# Side-chain replacements in a minibinder against a Larkinella lipocalin-like protein

The site on this lipocalin-like protein from Larkinella poses a mixed chemical problem. It is built mostly of β-strands, whose aromatic and aliphatic side chains lie among many glutamates. A binder has to cover the greasy surface, accommodate the negative charge and satisfy any exposed backbone it buries.

Target sequence: MKKVLLFLFVLIAFAACKKDNNDPQPDEKPVATPAEKVAGTYKLSSFHFIEGANEVELPTLPLVEGGKTVASGTAKMTKKSDGKVGLDLSLFIEGEGNVSLLEDQVIEVREVGSNFGLYVDGQRIGDADGGFIIFNISEKDPDTGEELKLAFNAKK

Starting binder, a 66-residue minibinder: NDDEDESFVPIRVRFGGQEYEEEAEEDDDEDDEERRRRRLVRKLLVEFLNRNKETFNKIFDRIKSQ

The predicted pose of the binder on its target:
Amino acid sequence: MKKVLLFLFVLIAFAACKKDNNDPQPDEKPVATPAEKVAGTYKLSSFHFIEGANEVELPTLPLVEGGKTVASGTAKMTKKSDGKVGLDLSLFIEGEGNVSLLEDQVIEVREVGSNFGLYVDGQRIGDADGGFIIFNISEKDPDTGEELKLAFNAKK
Amino acid sequence: NDDEDESFVPIRVRFGGQEYEEEAEEDDDEDDEERRRRRLVRKLLVEFLNRNKETFNKIFDRIKSQ
């Protein structure tokens, strides 16, 4: 029926793109930066930590028993600059309380196709789309062979 | 359900050369000993995470130093 609607959306998007050299910085409608699009509070759906022979695995979160949350996790991404966020990572264990694992860890956010890559010092350590995070740092000590892993998935 | 081979464990902790698992809760076959073990696993998990806070921060330091 309404094939004209598709045509209309294309025209609006092009007309809204400002591309002049007047440079009216103060009231320019900013395009949301990568950090702004990734920022927010995410609920963990999984958590995995390895340090050598030590391991914690929570394959499915939140863990709920009888309508009560027994274990859950939170990843909070706070904008620090246009391309950087601070990561706060915590777990909640009923009866024990909250455990803060990371506080304000800086992560670089860069566009990759229609999504975002997460980087630390130029290394890709995850992916995001603004509603979902895949985070996976996995290292092996080159001298001792000791495994070090921190991984989680999270969703708003 | 045919997914029992996936070794579903809601919480697994390996610490000090021992493995601690919280099993999926069953209806009323769980006795007081199993309920106590589940609480112990959760307590060990939190103690392990708290002791390893420096390690969590070191993960990022190791990447940054490369």

Nothing here has been assayed: the structures and all effects on binding are a model's predictions.

At the start, the binder's first strand pairs with the target backbone at E55 and E57. Its helix runs from target E65 and I93, past F47, F49 and L101, to V120 and I137. Each design is compared with the baseline, the best sequence up to that point, and every replacement is in the binder.

Design 1. E25I, L45F and K53Y together have a negative predicted effect, and the starting sequence remains the baseline. Originally, binder E25 sits in a loop near the like charge of target E65, while on the helix L45 rests against target V56 and I93, and K53 grazes target V99 and S100. The variant cannot be placed reliably, so its contacts are unknown. The larger rings may crowd the helix face, but no replacement is tested alone.

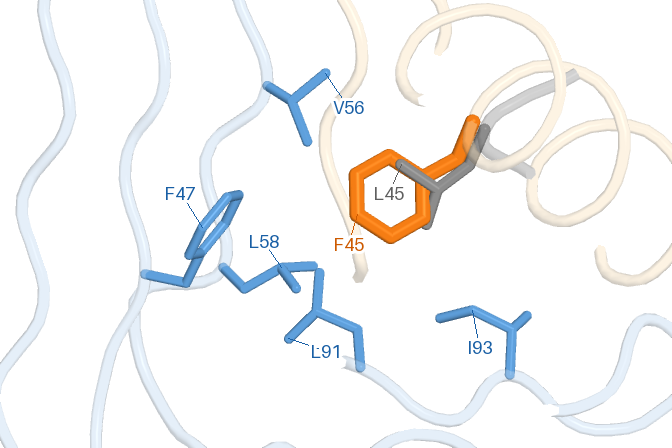
L45F near target F47, V56, L58, L91 and I93, with the old side chain gray, the new one orange and target residues blue. Each close-up shows one of several predicted models, with close polar atoms joined by dashes; the text goes by what most predictions agree on, which may be fewer bonds.

Design 2. P10V with E25P is predicted to boost binding, and the pair enters the baseline. On the first strand, valine keeps proline's contact with target L63. P25 makes no lasting contact, but the negative charge near target E65 is gone, and elsewhere binder R62 gains a salt bridge to target D141. Reduced repulsion could contribute, as could valine's preference for strands.

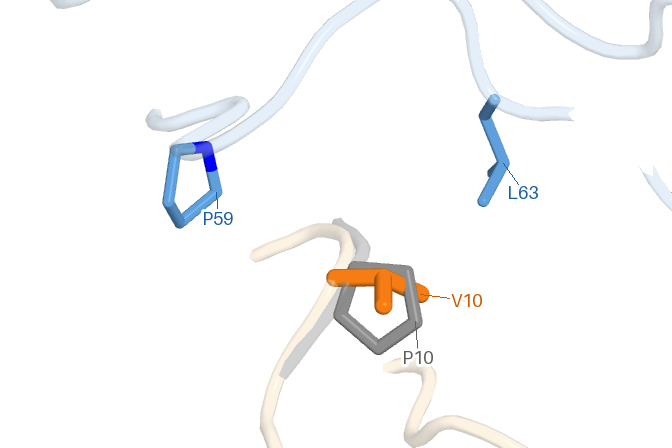
P10V beside target P59 and L63.

Design 3. N52M and F60H, both on the helix, leave predicted binding about level, so neither is kept. Binder N52 touches only target F49, whereas methionine also reaches F47, L101 and L150. At position 60, phenylalanine lies against target L102, Q105, I107, V120, F135 and I137, while histidine keeps just Q105, with a hydrogen bond. A gain may be offsetting a loss, or neither change may matter much.

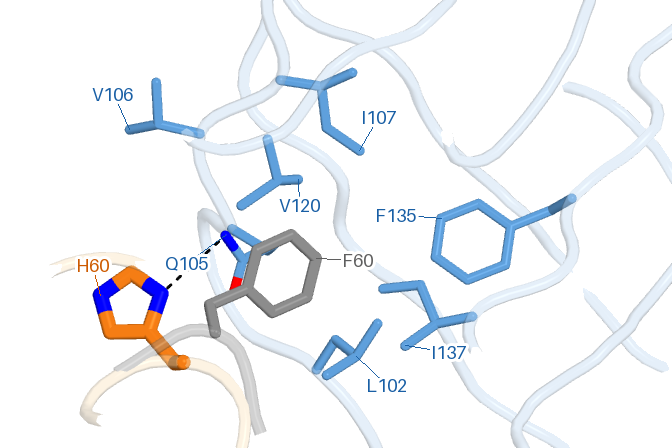
F60H among target L102, Q105, I107, V120, F135 and I137.

Design 4. The predicted effect of F56I is positive, and it joins the baseline. Like the ring it replaces, this helix isoleucine meets target F49, L101 and L150, but it exchanges F47 for L102. Binder F48 picks up target E55, while binder T55 loses its hold on target F49 and E51. Since this replacement comes alone, the gain belongs to it, and a branched aliphatic group probably fits this patch more comfortably than a flat ring.

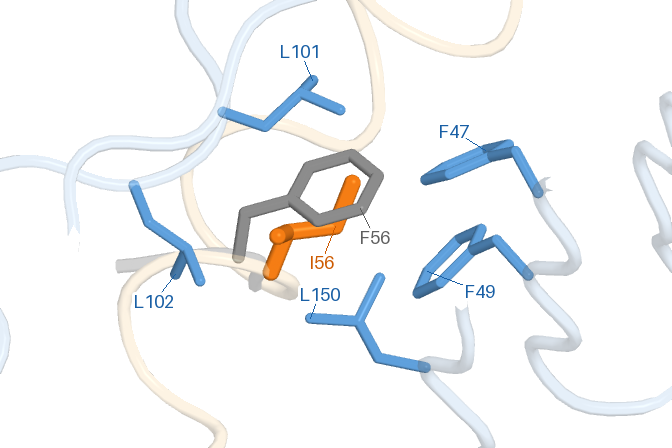
F56I among target F47, F49, L101, L102 and L150.

Design 5. R14P, R42P and I56P are predicted to diminish binding severely, and all are discarded. In the baseline, binder R14 holds target E55 through both backbone and side chain, R42 forms a salt bridge with target E65, and I56 sits in the hydrophobic patch around target L101. No dependable arrangement emerges for the variant. Proline lacks a backbone NH, so it plausibly disrupts both the strand pairing and the helix.

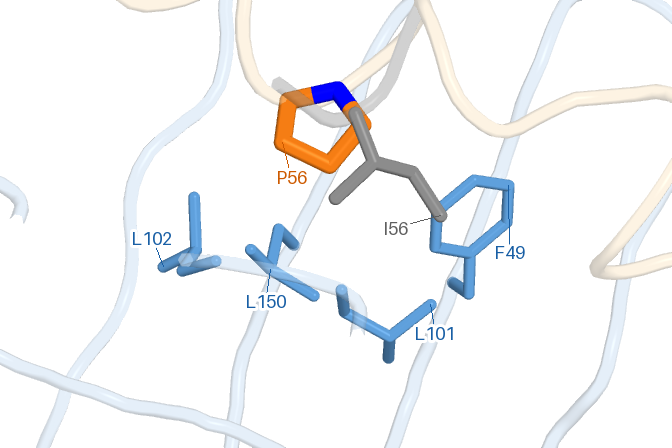
I56P near target F49, L101, L102 and L150.

Design 6. For R12L with F60G the predicted effect is positive, and both are carried forward. On the strand, L12 keeps the backbone hydrogen bond to target E57 and trades the salt bridge for side-chain packing. G60 gives up the ring's broad hydrophobic contact and only brushes target Q105 and V120. Binder K43 gains target E96, while K64 loses target V120. The contacts do not readily explain the improvement, but together with design 3 it suggests that the ring at 60 is dispensable.

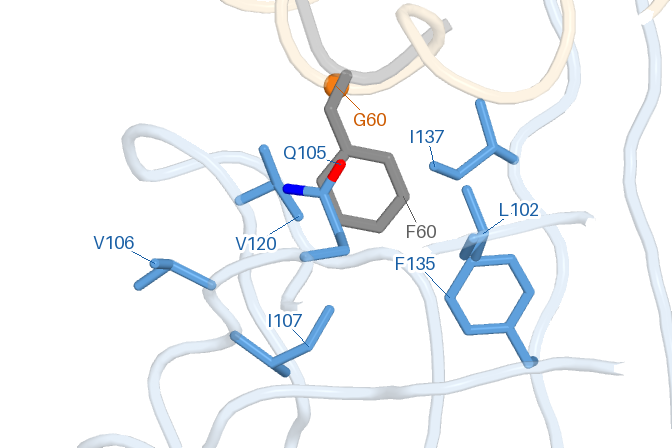
F60G among target L102, Q105, I107, V120, F135 and I137.

Design 7. R42F has a strongly negative predicted effect, and the baseline keeps arginine. From the helix, binder R42 forms salt bridges with target E65 and E94 while lying against V70 and I93. Phenylalanine preserves the nonpolar contacts but cannot pair with the glutamates, and binder E30 now approaches the like charge of target E65. The likely lesson is that packing alone is insufficient at this acidic spot.

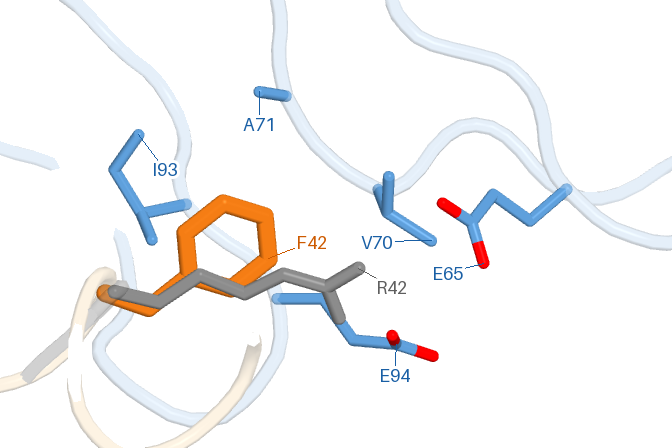
R42F near target E65, V70, I93 and E94.

Design 8. With V10I and I63T, predicted binding falls sharply, and the baseline stands. Binder V10 touches target L63, and binder I63, near the helix end, rests on target V120, Q123 and I137. The variant's placement is too uncertain to show new contacts. Threonine would bring a hydroxyl onto a largely nonpolar surface, though the extra bulk at position 10 could also be responsible.

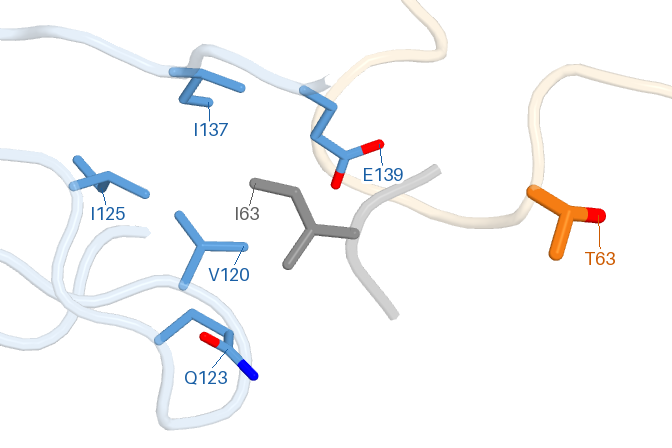
I63T, laid onto the earlier design's pose, near target V120, Q123, I125, I137 and E139.

Design 9. E22K, R62K and I63V together are predicted to diminish binding greatly, so they are dropped. In the baseline, E22 on the binder's second strand is near target E65, R62 skims target E139 and L148, and I63 covers target V120 and I137. Again the model finds no trustworthy binding mode. Reversing the charge at 22 looks electrostatically helpful, which casts some suspicion on the shortened side chain at 63, without isolating it.

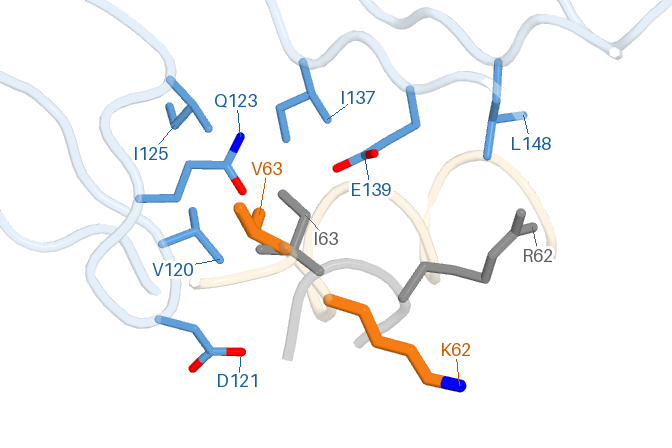
I63V and R62K near target V120, Q123, I137, E139 and L148.

Design 10. The helix replacements L45I and F48Y have a large negative predicted effect and are not retained. I45 still meets target V56 and I93 but loses L58. Y48 keeps the ring's contacts with target F49, N54, E55 and V56 and adds a hydrogen bond to the N54 backbone, while binder L12 stops packing against target E57. These modest shifts hardly account for so large a drop, but they show that an added hydrogen bond guarantees nothing.

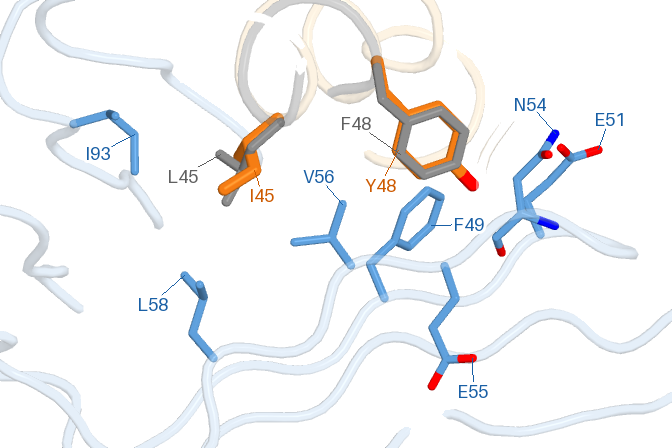
F48Y and L45I near target F49, N54, E55, V56, L58 and I93.

Design 11. V13I, N52H and K58R are predicted to boost binding, and this design becomes the baseline. On the helix, H52 keeps target F49 and adds contact and a hydrogen bond with N54. I13 on the strand touches target V56 more lightly than valine does, and position 58 stays clear of the target. Binder L49 gains target L91 and V99, although R42 loses its bridge to target E94. Histidine, both flat and polar, seems suited to its neighbors, but the credit cannot be divided.

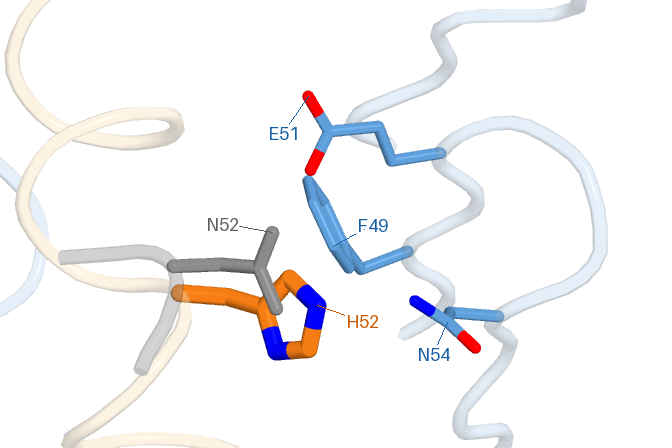
N52H beside target F49, E51 and N54.

Design 12. Combining F48Y with I63G gives a strongly negative predicted effect, and the baseline is unchanged. Binder F48 normally lies over target F49 and N54 through V56, and I63 over target V120, Q123 and I137. The variant has no well-defined position on the target. Glycine removes the side chain at the helix end, and tyrosine also features in design 10, so either could be at fault.

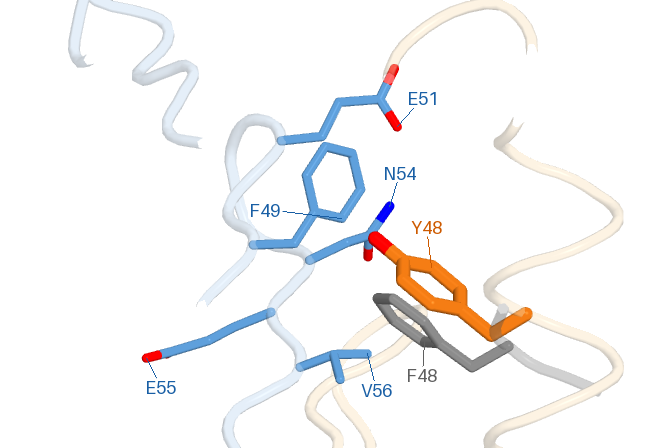
F48Y near target F49, E51, N54, E55 and V56.

Design 13. I13K and P25K are predicted to weaken binding substantially and are set aside. The baseline contacts are light, with binder I13 near target E55 and V56 and binder P25 near target E65. The variant cannot be docked with confidence, and those contacts do not explain why. Lysine at 13 may disturb the nonpolar packing that supports the binder's strand.

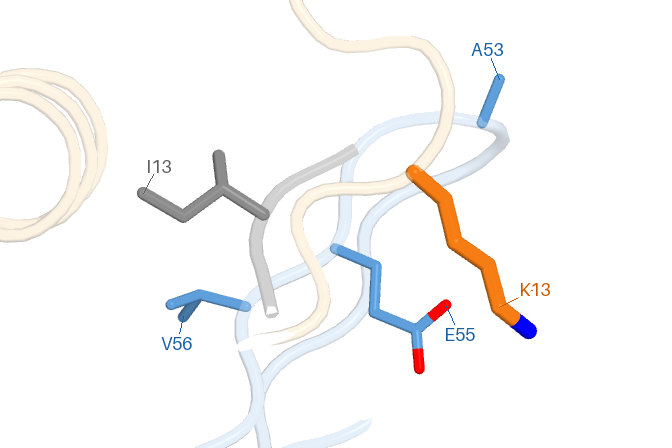
I13K, laid onto the earlier design's pose, near target A53, E55 and V56.

Design 14. For V10I with I56V, the predicted effect is heavily negative, so the baseline holds. I10 still touches target L63, and binder V56 still meets target F49, L101, L102 and L150. However, neighboring binder N57 loses its hydrogen bonds to the backbone of target L101 and E103. The shorter valine may seat the helix differently, though V10I, also present in design 8, remains a suspect.

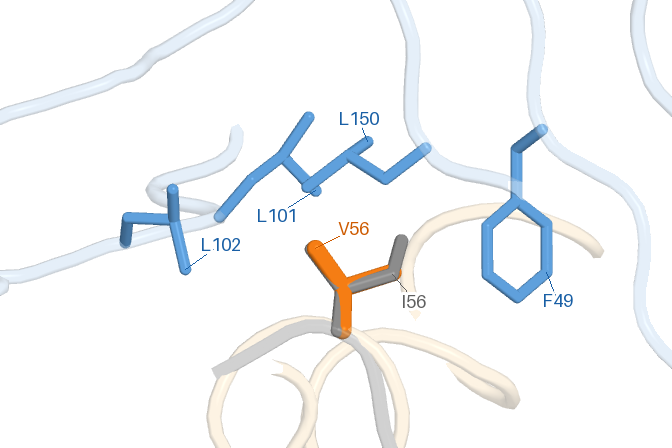
I56V among target F49, L101, L102 and L150.

Design 15. P25A is predicted to be roughly neutral, and proline stays in the baseline. In the binder's loop, alanine rests against target E65, which proline only grazes. The closer contact brings no evident benefit, suggesting that proline's rigidity is not essential here.

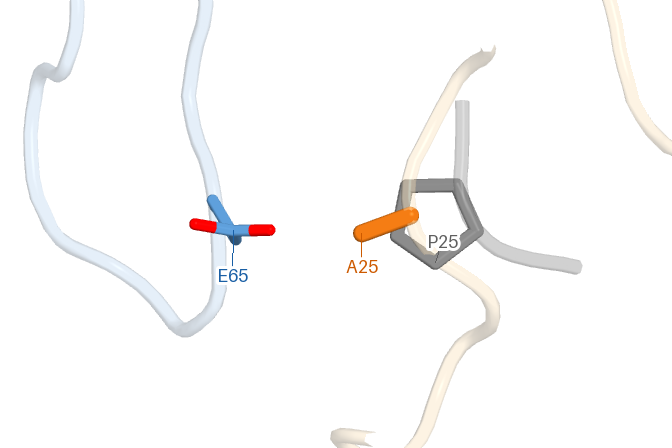
P25A beside target E65.

Design 16. R42K alone has a negative predicted effect and is not adopted. Arginine bridges to target E65 and lies against V70 and I93. Lysine keeps I93 but turns to target E94, forming a salt bridge and a hydrogen bond to its backbone, and gives up E65 and V70. Positive charge is apparently only part of the requirement, and arginine's reach and broad guanidinium group probably matter too.

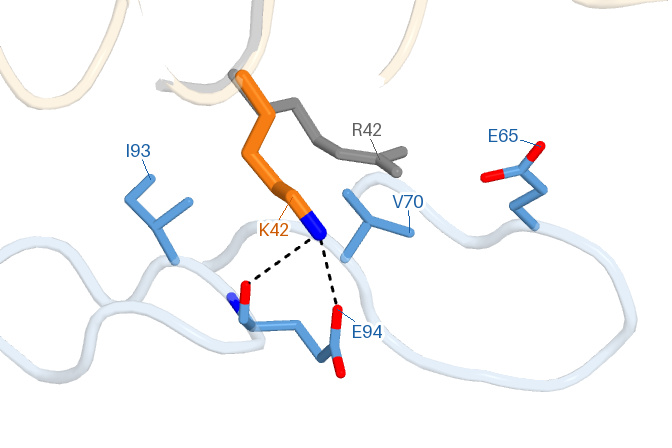
R42K near target E65, V70, I93 and E94.

Design 17. E22M, V46A and T55S together are predicted to boost binding, and they pass into the baseline. M22 removes a negative charge near target E65 and lightly touches L63 and E65. On the helix, A46 keeps target E96 but loses I93, and S55 exchanges packing against target F49 and E51 for a hydrogen bond to E51. Binder R42 regains its bridge to target E94, L45 gains target L58, and N50 gains target V99. Less repulsion and a closer-seated helix are both plausible causes.

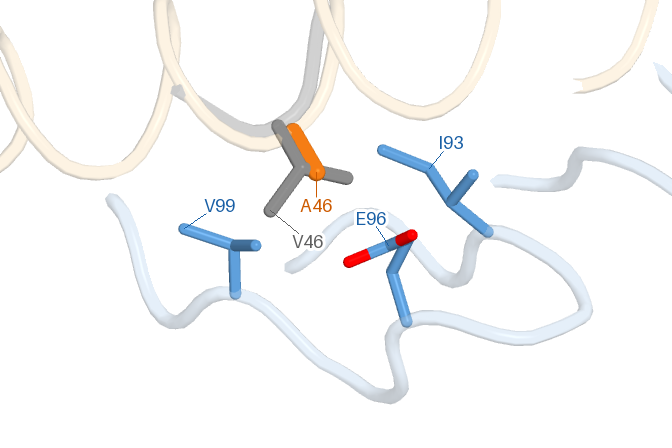
V46A near target I93, E96 and V99.

Design 18. R14H with Q66R makes little predicted difference, and the baseline is retained. H14 preserves the backbone pairing with target E55, with a side-chain hydrogen bond in place of the salt bridge. At the binder's C-terminus, where glutamine has no persistent partner, R66 hydrogen-bonds to target Q123 and forms a salt bridge with E139. The changes may cancel, or these probably exposed bridges may be worth little.

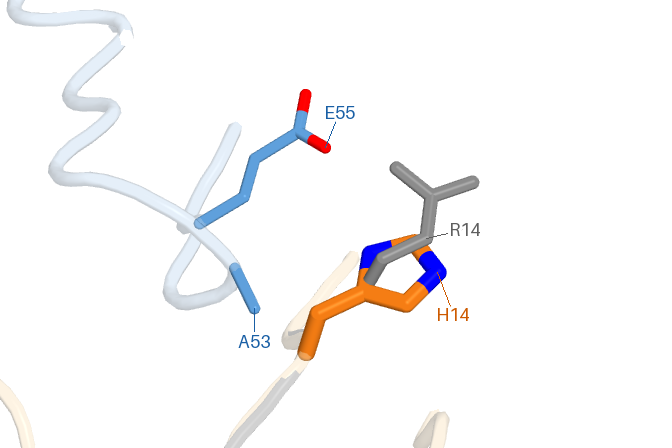
R14H beside target A53 and E55.

Design 19. The predicted effect of R42K, I59A and K64L is strongly negative, and none is kept. K42 retains target E65 and V70 but loses E94 and I93. Further along the helix, A59 keeps target L148 while leaving I137 and L150 uncovered, and L64 shifts from target D121 to Q105 and V120. Binder L49 also loses target F47. R42K is already unfavorable alone, and lost hydrophobic coverage at 59 may deepen the drop.

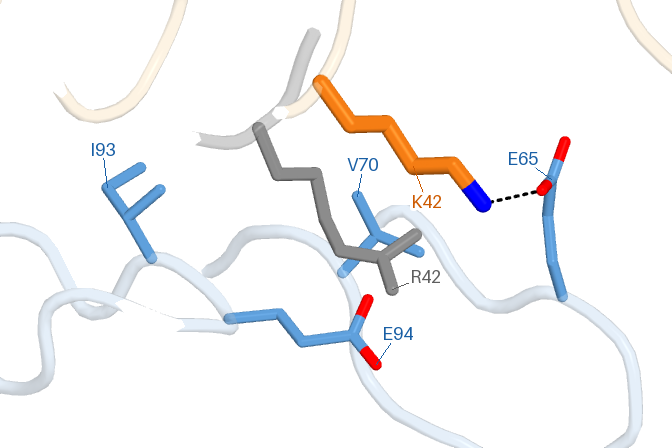
R42K with target E65, V70, I93 and E94.

The best design overall is design 17, which has a confidently modelled interface and is predicted to bind far better than the start. It carries P10V, R12L, V13I, E22M, E25P, V46A, N52H, T55S, F56I, K58R and F60G.

Final binder: NDDEDESFVVILIRFGGQEYEMEAPEDDDEDDEERRRRRLVRKLLAEFLNRHKESINRIGDRIKSQ

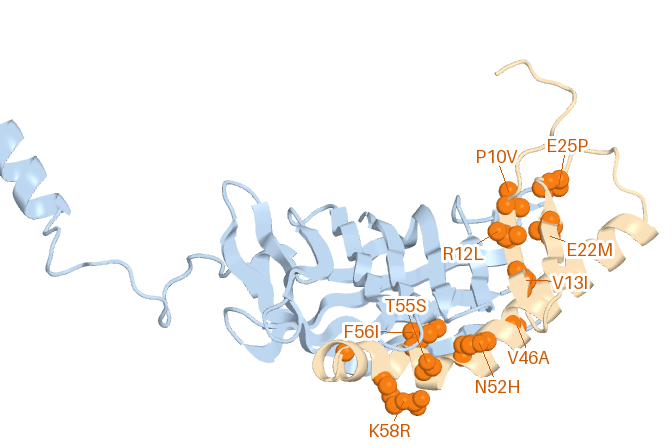
The whole final complex, with the target pale blue, the binder pale orange and side chains that differ from the start as orange spheres.

The predictions favor a binder that pairs a strand with the target and lays a largely aliphatic helix face beside it. Binder positions 12 and 14 supply backbone hydrogen bonds to target E57 and E55, and their salt bridges appear negotiable. V10, I11 and I13 cover target L63, L58 and V56.

The clearest side-chain preferences are arginine at binder 42, between target E65 and E94, and isoleucine at 56, against target F49, L101, L102 and L150. Binder L45, F48, L49, I59 and I63 complete the hydrophobic face, while H52, S55 and N57 offer polar groups toward target N54, E51 and the backbone around L101. Small residues are tolerated at 46 and 60, and uncharged ones at 22 and 25 accompany predicted gains.

The predictions argue against lysine or phenylalanine at binder 42, and against proline within the paired strand or the helix. They also discourage shrinking 56, 59 or 63, and using isoleucine at 10, lysine at 13, phenylalanine or isoleucine at 45, or tyrosine at 48. Apart from those at 42, these warnings all come from combined replacements, so each remains provisional.